The target is an ester cyclase from a Chloroflexota bacterium.

Target sequence: MPSLARARGREGESEMSAEENKALIRRVTEEVFSQGKTEAIDRYYAPNWVLHDAPPNAGESRDALKQVLNVIRGGFPDVRARIDLIVAEGDLVAYHTISEGTHTKEYFGVAPTGKRVTLRQLNIDRIRDGKIVESWSESFGQGFHYQLTGKAPPVPAAAR

Starting binder sequence: SEERDRVVRGARAVARMILESENSEFNLQLAADLLIGEKKAEEADKYEEIVRSSSSPDEAAERLRAYRDSQ

Predicted structure:
Amino acid sequence: MPSLARARGREGESEMSAEENKALIRRVTEEVFSQGKTEAIDRYYAPNWVLHDAPPNAGESRDALKQVLNVIRGGFPDVRARIDLIVAEGDLVAYHTISEGTHTKEYFGVAPTGKRVTLRQLNIDRIRDGKIVESWSESFGQGFHYQLTGKAPPVPAAAR
Amino acid sequence: SEERDRVVRGARAVARMILESENSEFNLQLAADLLIGEKKAEEADKYEEIVRSSSSPDEAAERLRAYRDSQ
């Protein structure tokens, strides 16, 4: 009994969980954020998922996340994300992503410009029962609309 | 809050070193610890100062590690 509770070296439950958690994050990044399979969000994220410190226009629910990602792909159909650094400890995964796309379709009223956009983010996800239950994210630099126009997008009146 | 803003600034300073240092995983973990609320705003201020006052990413990483180890 005690050996199972402390089988770090043999079973390495936390080590296996950390590697499984990193694998989950890599799958989510590829399927959802690079391939645009936003319907997969319901499989990877808990129903009561929380995004800490969410930007005003991002919302805080799985449905809001789907909408944001669909709008981004609507303006940047080739958008993709990659992970260049990832660490896991306990039920947390921290990772740095680089997202890139080309502005080839209308985006928040801006006609296609052909400009490339890039966004780097620090992301942290907590994983429980094989699902993401809460997240933190911080972007470096300006968002895509600002990169196109030099101005932040307008905040919808309903969001006030 | 003002305290949260200080934490975020410290995390951003540390995170900017991610692509510029051989100790990128350490910096990523440090920034993550700040963002999830494990560290206080005063510690975040110190991290930001260390990054800002360092002459190179490698110096910053060494100083960050030394500071954390002294706590």

Every structure and binding outcome here is computed by a model, and none has been measured in the laboratory.

## Positions 15 and 18

In the binder's first helix, Ala15 rests against target Phe140, and Ile18 against target Leu85 and His96. Are alanine 15 to serine and isoleucine 18 to serine expected to increase affinity?

Yes, an increase is expected, and this candidate becomes the template, the best design so far and the basis for further substitutions. Ser15 keeps Phe140, reaches target Leu122 and hydrogen-bonds to His96, while Ser18 only grazes its neighbors. The new bond may outweigh the lost packing.

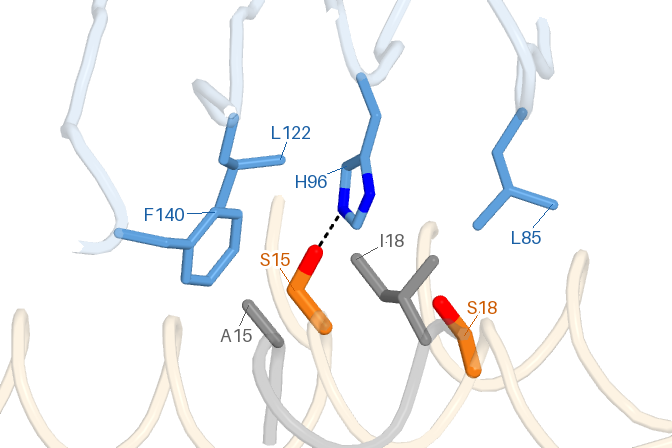
Alanine 15 and isoleucine 18 to serine near target Leu85, His96, Leu122 and Phe140, with old side chains gray, new ones orange and target residues blue. In every panel, a dashed line is a polar contact in that particular model; only those that persist from model to model count as bonds in the text.

## Positions 29, 31 and 35

In the second helix, Gln29 grazes target Val87 and Glu89, Ala31 grazes Leu122, and Leu35 lies against Leu122, Ile124 and Glu138. Should we expect glutamine 29 to valine, alanine 31 to arginine and leucine 35 to methionine to change binding?

Yes, much for the worse: no reliable complex is predicted. A long, charged arginine may fit poorly beside the target's leucine.

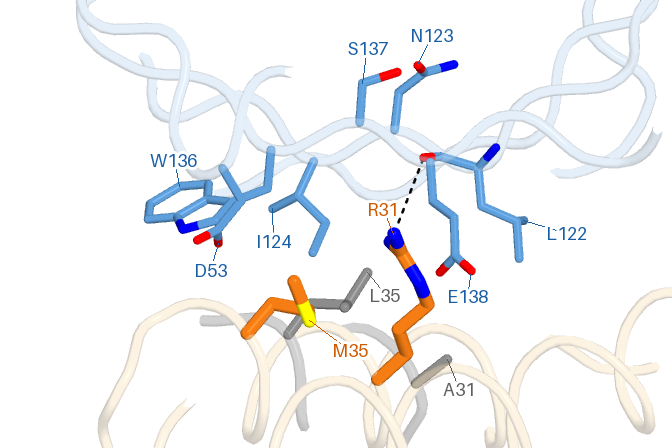
Leucine 35 to methionine and alanine 31 to arginine near target Leu122, Ile124 and Glu138.

## Positions 8 and 36

Binder Val8 now contacts target Glu138, and Ile36 covers target Ile124 and Trp136. How does a candidate with valine 8 to leucine and isoleucine 36 to glutamate compare with the template?

Its predicted binding falls far short, and its placement is uncertain. Burying a charge against nonpolar side chains is probably costly.

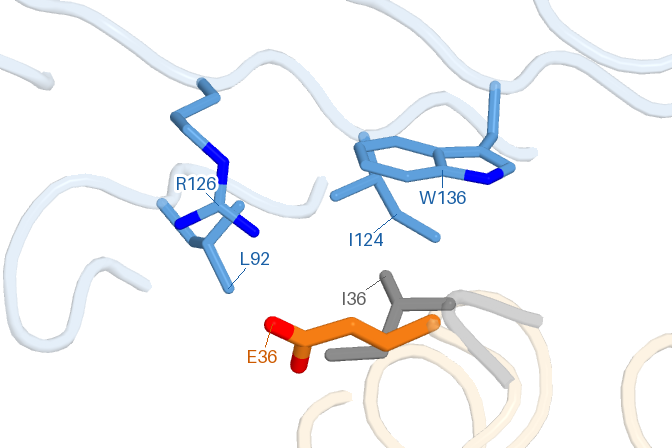
Isoleucine 36 to glutamate, overlaid on the template's pose, near target Ile124 and Trp136.

## Positions 16 and 25

Binder Arg16 leans on target Phe140, and Glu25 on target Val87. Do arginine 16 to valine and glutamate 25 to isoleucine make a better or a worse binder?

A worse one, the model predicts. Both new residues keep the same partners, so the contacts do not explain the decline.

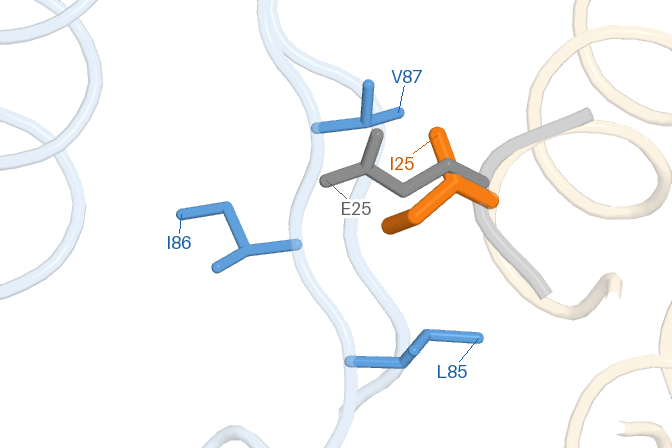
Glutamate 25 to isoleucine near target Leu85, Ile86 and Val87.

## Positions 28 and 32

Binder Leu28 nestles among target strand residues Leu85, Ile86, Val87 and Ala94, while Ala32 meets Ile124. Would leucine 28 to methionine and alanine 32 to tryptophan alter binding?

Yes, it is predicted to be far weaker, with no dependable arrangement of the chains. Tryptophan may be too large where the helix lies close to the target.

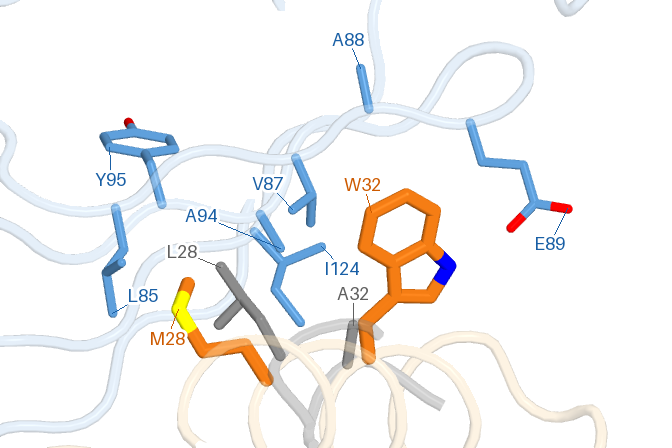
Leucine 28 to methionine and alanine 32 to tryptophan near target Leu85, Val87, Ala94 and Ile124.

## Positions 25, 29 and 33

Binder Glu25 touches target Val87, Gln29 skims Val87 and Glu89, and Asp33 has no lasting partner. Are glutamate 25 to aspartate, glutamine 29 to alanine and aspartate 33 to glutamate expected to raise affinity?

Yes, a rise is expected, and all three enter the template. Asp25 keeps Val87, Ala29 skims it and Glu33 stays free. No new contact explains the gain, though alanine and glutamate may stabilize the helix.

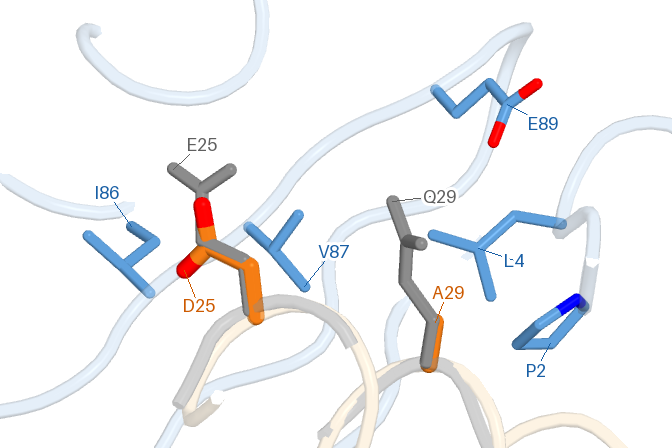
Glutamate 25 to aspartate and glutamine 29 to alanine near target Val87 and Glu89.

## Positions 18, 28 and 32

Binder Ser18 brushes target Leu85, Leu28 sits among Leu85, Ile86, Val87 and Ala94, and Ala32 faces Ile124. Should serine 18 to glutamate, leucine 28 to methionine and alanine 32 to tryptophan leave binding intact?

No, the prediction is much worse, and the binder cannot be placed reliably. The methionine and tryptophan pair fared similarly before, so it likely suffices to explain this.

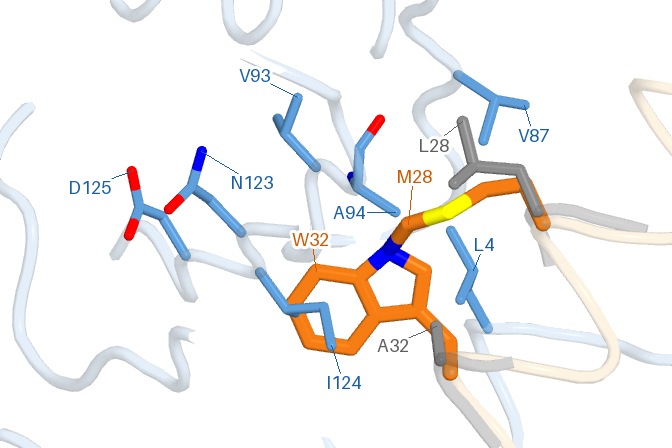
Leucine 28 to methionine and alanine 32 to tryptophan, overlaid on the template's pose, near target Val87, Ala94 and Ile124.

## Positions 12 and 30

Binder Arg12 forms a salt bridge with target Glu138, hydrogen-bonds to the Ser139 backbone and lies against Phe140; binder Leu30 has no steady partner. How do arginine 12 to glycine and leucine 30 to valine compare with the template?

Predicted affinity falls well below it. Gly12 merely brushes Phe140, Val30 stays free, and binder Leu19 loses target Leu85. Removing arginine's polar bonds probably matters most, and glycine may also loosen the helix.

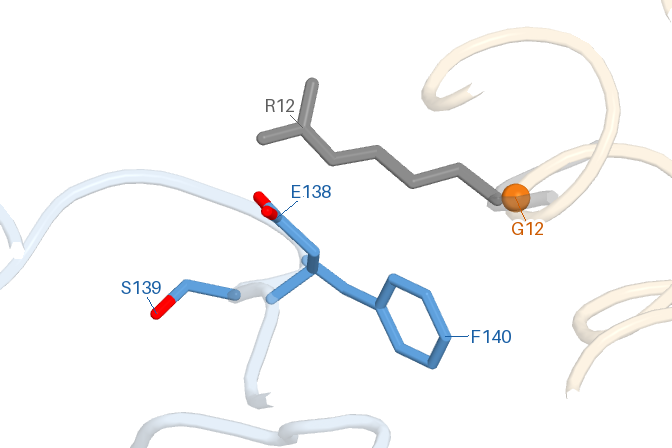
Arginine 12 to glycine near target Glu138, Ser139 and Phe140.

## Positions 33, 38 and 68

Binder Glu33, loop residue Glu38 and fourth-helix Arg68 all lack steady target contacts. Do glutamate 33 to phenylalanine, glutamate 38 to serine and arginine 68 to tryptophan make a better or a worse binder?

A far worse one is predicted, with no convincing complex. The contacts offer no explanation.

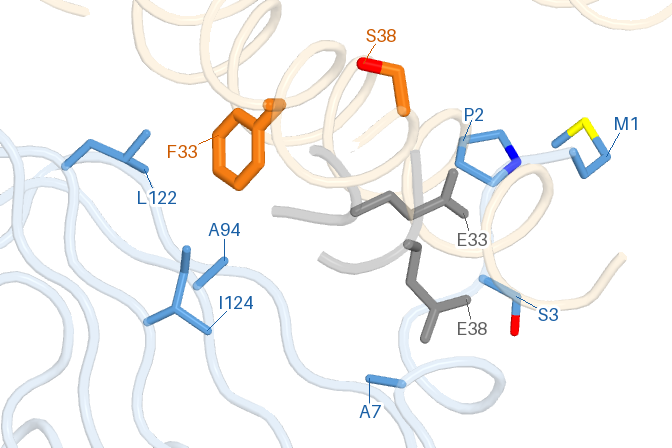
Glutamate 33 to phenylalanine and glutamate 38 to serine, overlaid on the template's pose, with target Ala94, Leu122 and Ile124.

## Positions 28, 29 and 68

Binder Leu28 occupies the patch around target Val87 and Ala94, Ala29 skims Val87, and Arg68 is free. Would leucine 28 to phenylalanine, alanine 29 to glutamate and arginine 68 to leucine change binding?

Yes, modelled binding weakens sharply and the docking becomes uncertain. A rigid ring may not fit the space that leucine fills.

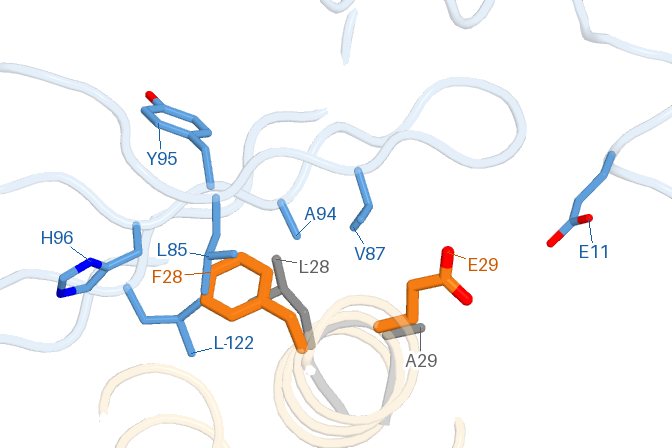
Leucine 28 to phenylalanine and alanine 29 to glutamate near target Leu85, Val87 and Ala94.

## Positions 16, 31 and 38

Binder Arg16 contacts target Phe140, Ala31 grazes target Leu122, and Glu38 is free. Are arginine 16 to tryptophan, alanine 31 to tyrosine and glutamate 38 to phenylalanine expected to increase affinity?

No, a large decrease is expected, and no clear binding mode emerges. As with arginine earlier, position 31 may lack room for a big side chain.

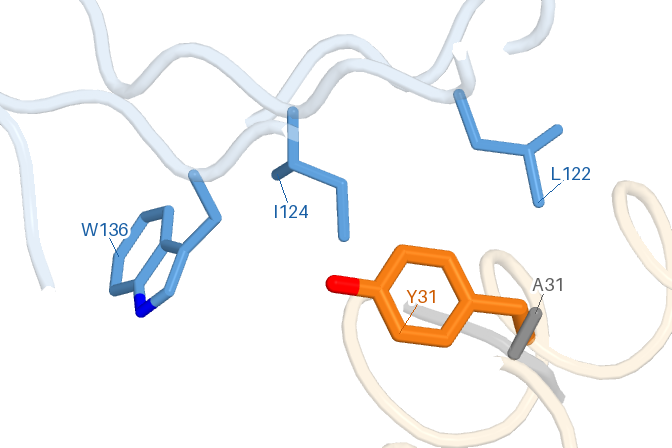
Alanine 31 to tyrosine near target Leu122, Ile124 and Trp136.

## Positions 12 and 18

Binder Arg12 engages target Glu138, Ser139 and Phe140, while Ser18 brushes Leu85. Should we expect arginine 12 to alanine and serine 18 to glycine to change binding?

Yes, much for the worse, with no trustworthy complex predicted. Alanine suits helices but cannot form a salt bridge, which again points to arginine's side chain, although Gly18 may contribute.

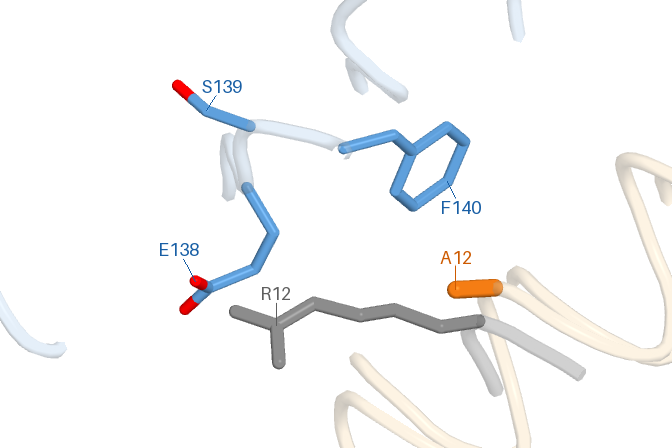
Arginine 12 to alanine near target Glu138, Ser139 and Phe140.

## Positions 11 and 16

Binder Ala11 grazes target Leu122, and Arg16 rests on target Phe140. How do alanine 11 to leucine and arginine 16 to glutamate compare with the template?

They fall far short in predicted affinity. Leu11 presses on target Glu138, Glu16 hardly reaches Phe140, and binder Ser15 loses Leu122. Binder Arg4, Ser24 and Leu35 gain contacts with target Glu138, Leu85 and Trp136 respectively. The helices may be shifting to accommodate leucine, or the acidic Glu138 may disfavor another negative charge nearby.

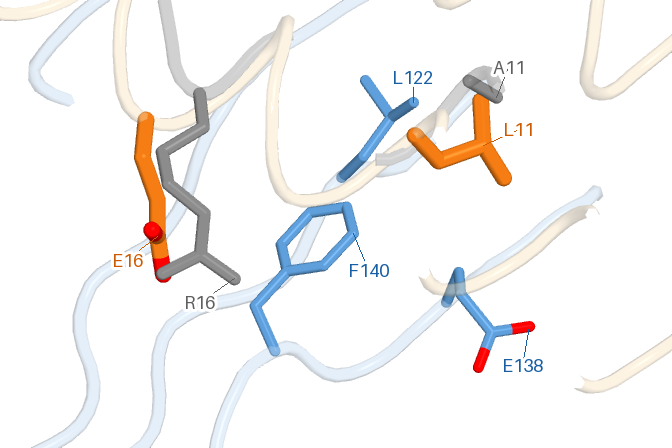
Alanine 11 to leucine and arginine 16 to glutamate near target Leu122, Glu138 and Phe140.

## Positions 27 and 46

Neither Asn27, in the binder's second helix, nor Lys46, in its third, steadily touches the target. Do asparagine 27 to alanine and lysine 46 to glutamate make a better or a worse binder?

A better one is predicted, and both join the template. Neither gains a contact, so the benefit may be indirect, perhaps through alanine's preference for helices.

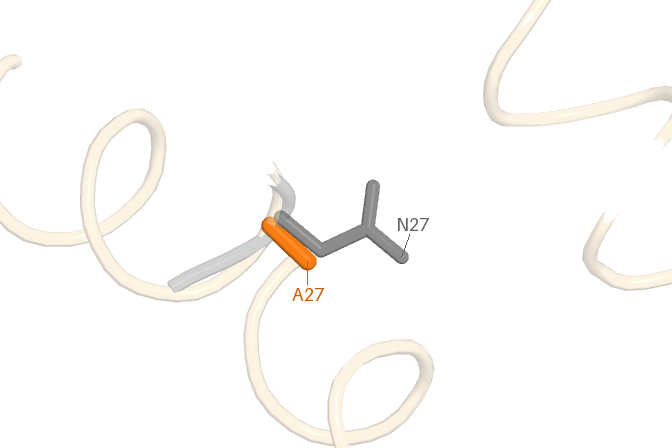
Asparagine 27 to alanine, with no target residue close enough to draw.

## Positions 11, 19 and 28

Binder Ala11 skims target Leu122, Leu19 contacts Leu85, His96 and Arg120, and Leu28 fills the patch around Val87. Would alanine 11 to asparagine, leucine 19 to aspartate and leucine 28 to tyrosine alter binding?

Yes, it is computed to be much weaker, with no settled pose. Aspartate gives up nonpolar packing, and tyrosine may crowd the target's strands.

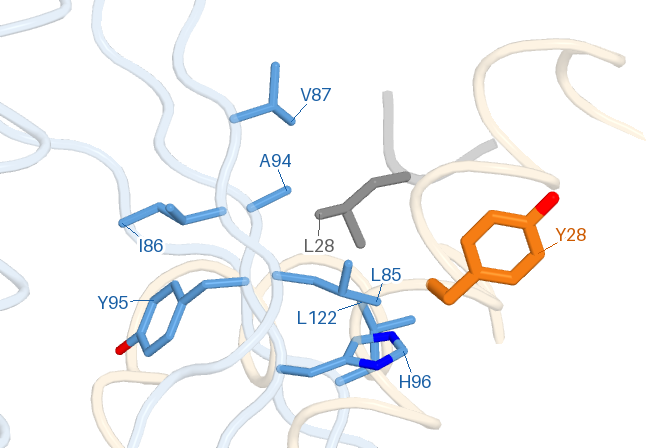
Leucine 28 to tyrosine, overlaid on the template's pose, near target Leu85, Val87, Ala94 and His96.

## Positions 15, 35 and 69

Binder Ser15 hydrogen-bonds to target His96 and touches Leu122 and Phe140. Binder Leu35 contacts target Leu122, Ile124 and Glu138, with a backbone hydrogen bond to Trp136, while Asp69 is free. Are serine 15 to alanine, leucine 35 to tyrosine and aspartate 69 to arginine expected to increase affinity?

Yes, a large increase is expected, and this becomes the template. Tyr35 keeps leucine's contacts and also packs against Trp136, Ala15 retains only Phe140, and Arg69 stays free. Binder Ser18 takes over the His96 bond, Leu19 reaches Phe140, and Arg12 lies closer against Glu138 but loses Ser139. Binder Val8 and Arg16 lose their packing. Tyrosine's broader surface plausibly helps, though no candidate tests it alone.

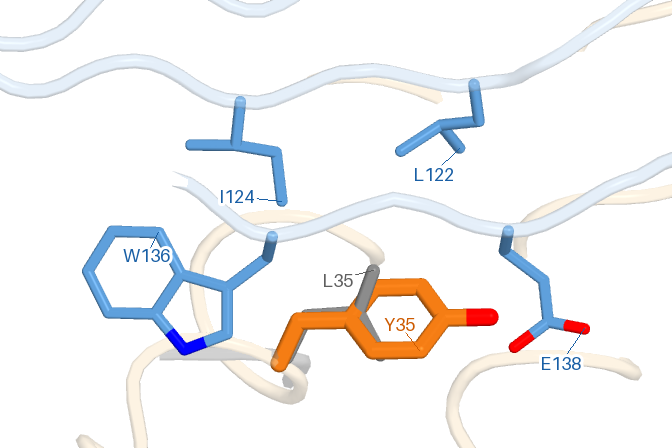
Leucine 35 to tyrosine near target Leu122, Ile124, Trp136 and Glu138.

## Positions 8, 24 and 36

Binder Val8 brushes target Glu138, Ser24 meets Leu85, and Ile36 rests on Trp136. Should valine 8 to isoleucine, serine 24 to lysine and isoleucine 36 to glutamine leave binding intact?

No, predicted binding deteriorates greatly and the pose is uncertain. Like glutamate, glutamine may be too polar for the target's tryptophan, and lysine may suit Leu85 poorly.

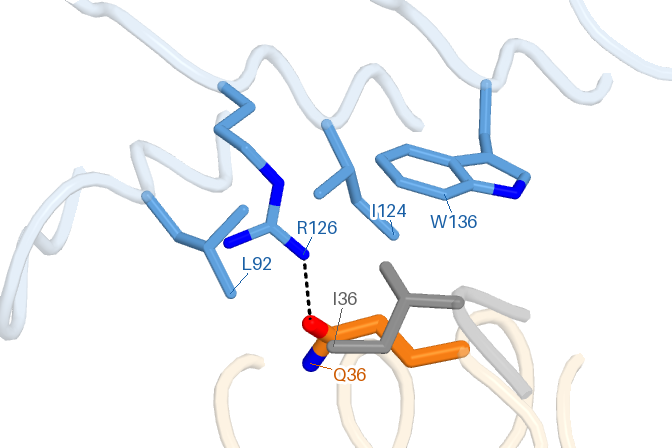
Isoleucine 36 to glutamine near target Ile124 and Trp136.

## Positions 4, 28 and 35

Binder Arg4 forms a salt bridge with target loop residue Asp53. Binder Leu28 now contacts target Leu85, Val87, Ala94, Tyr95, His96 and Leu122, and Tyr35 covers the area around Trp136. How do arginine 4 to tyrosine, leucine 28 to phenylalanine and tyrosine 35 to asparagine compare with the template?

They are predicted to fall far short, without a reliable complex. Losing the salt bridge, crowding position 28 and shrinking position 35 could each contribute.

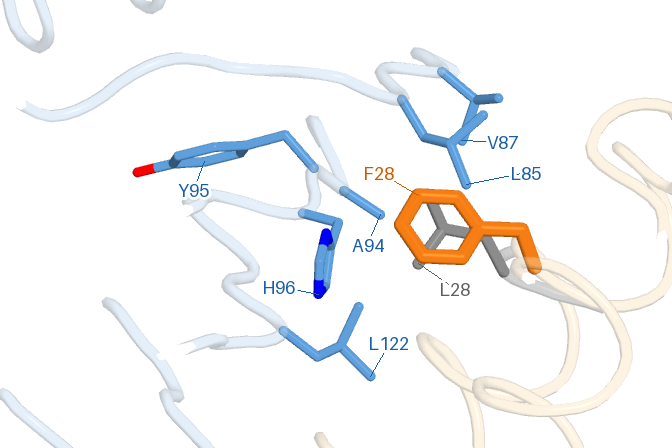
Leucine 28 to phenylalanine near target Leu85, Val87, Ala94, His96 and Leu122.

## Positions 4, 28 and 31

Binder Arg4 pairs with target Asp53, Leu28 fits between Leu85, Val87 and their neighbors, and Ala31 grazes Leu122. Do arginine 4 to glutamine, leucine 28 to phenylalanine and alanine 31 to arginine make a better or a worse binder?

A much worse one is predicted, again with uncertain placement. Glutamine lacks the charge to pair with Asp53, and both larger residues may obstruct the helix.

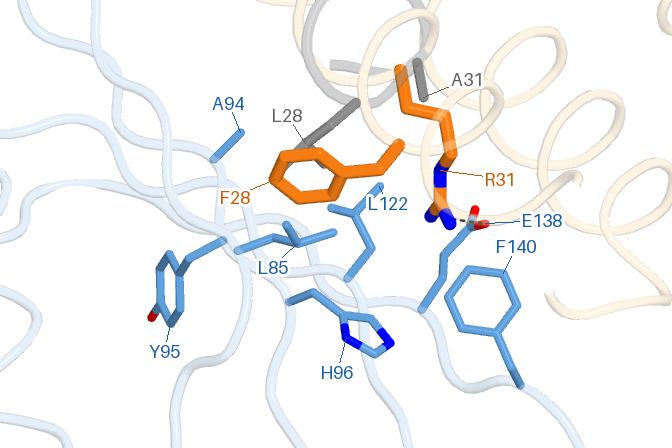
Leucine 28 to phenylalanine and alanine 31 to arginine near target Leu85, Ala94, His96 and Leu122.

## What the target favors

The best design is the template that introduced Tyr35, with a confidently modelled interface and far better predicted binding than the start. It carries Ser18, Asp25, Ala27, Ala29, Glu33, Tyr35, Glu46 and Arg69, with position 15 back to alanine.

Final binder sequence: SEERDRVVRGARAVARMSLESENSDFALALAAELYIGEKKAEEADEYEEIVRSSSSPDEAAERLRAYRRSQ

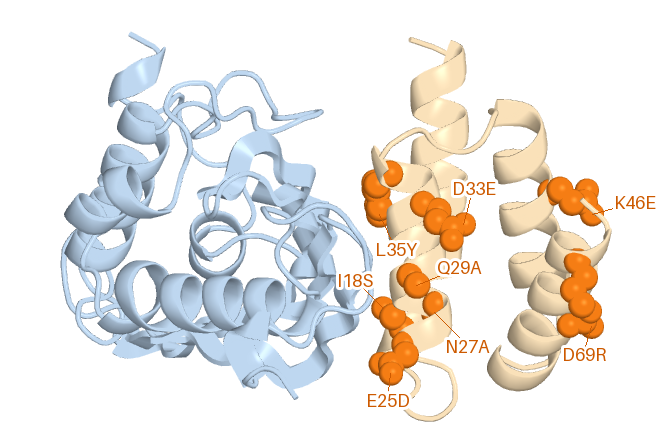
The final complex, with the target pale blue, the binder pale orange and side chains that differ from the start as orange spheres.

The predictions favor a second helix lying snugly across the target's strands: leucine at binder position 28 among target Leu85, Val87 and Ala94, small alanines at 31 and 32, tyrosine at 35 over target Leu122, Ile124 and Trp136, and nonpolar isoleucine at 36. Binder Ser24 and Asp25 meet target Leu85 and Val87 at one edge.

In the first helix, they favor arginines at 4 and 12 for target Asp53 and Glu138, a serine able to hydrogen-bond to target His96, and Ala15 and Leu19 against target Phe140.

They disfavor rings or methionine at binder position 28, bulk at 31 or 32, polar residues at 36, and loss of either arginine. Every candidate changes several residues, so these preferences are inferences from combinations, and even positions without target contacts can shift predicted binding in either direction.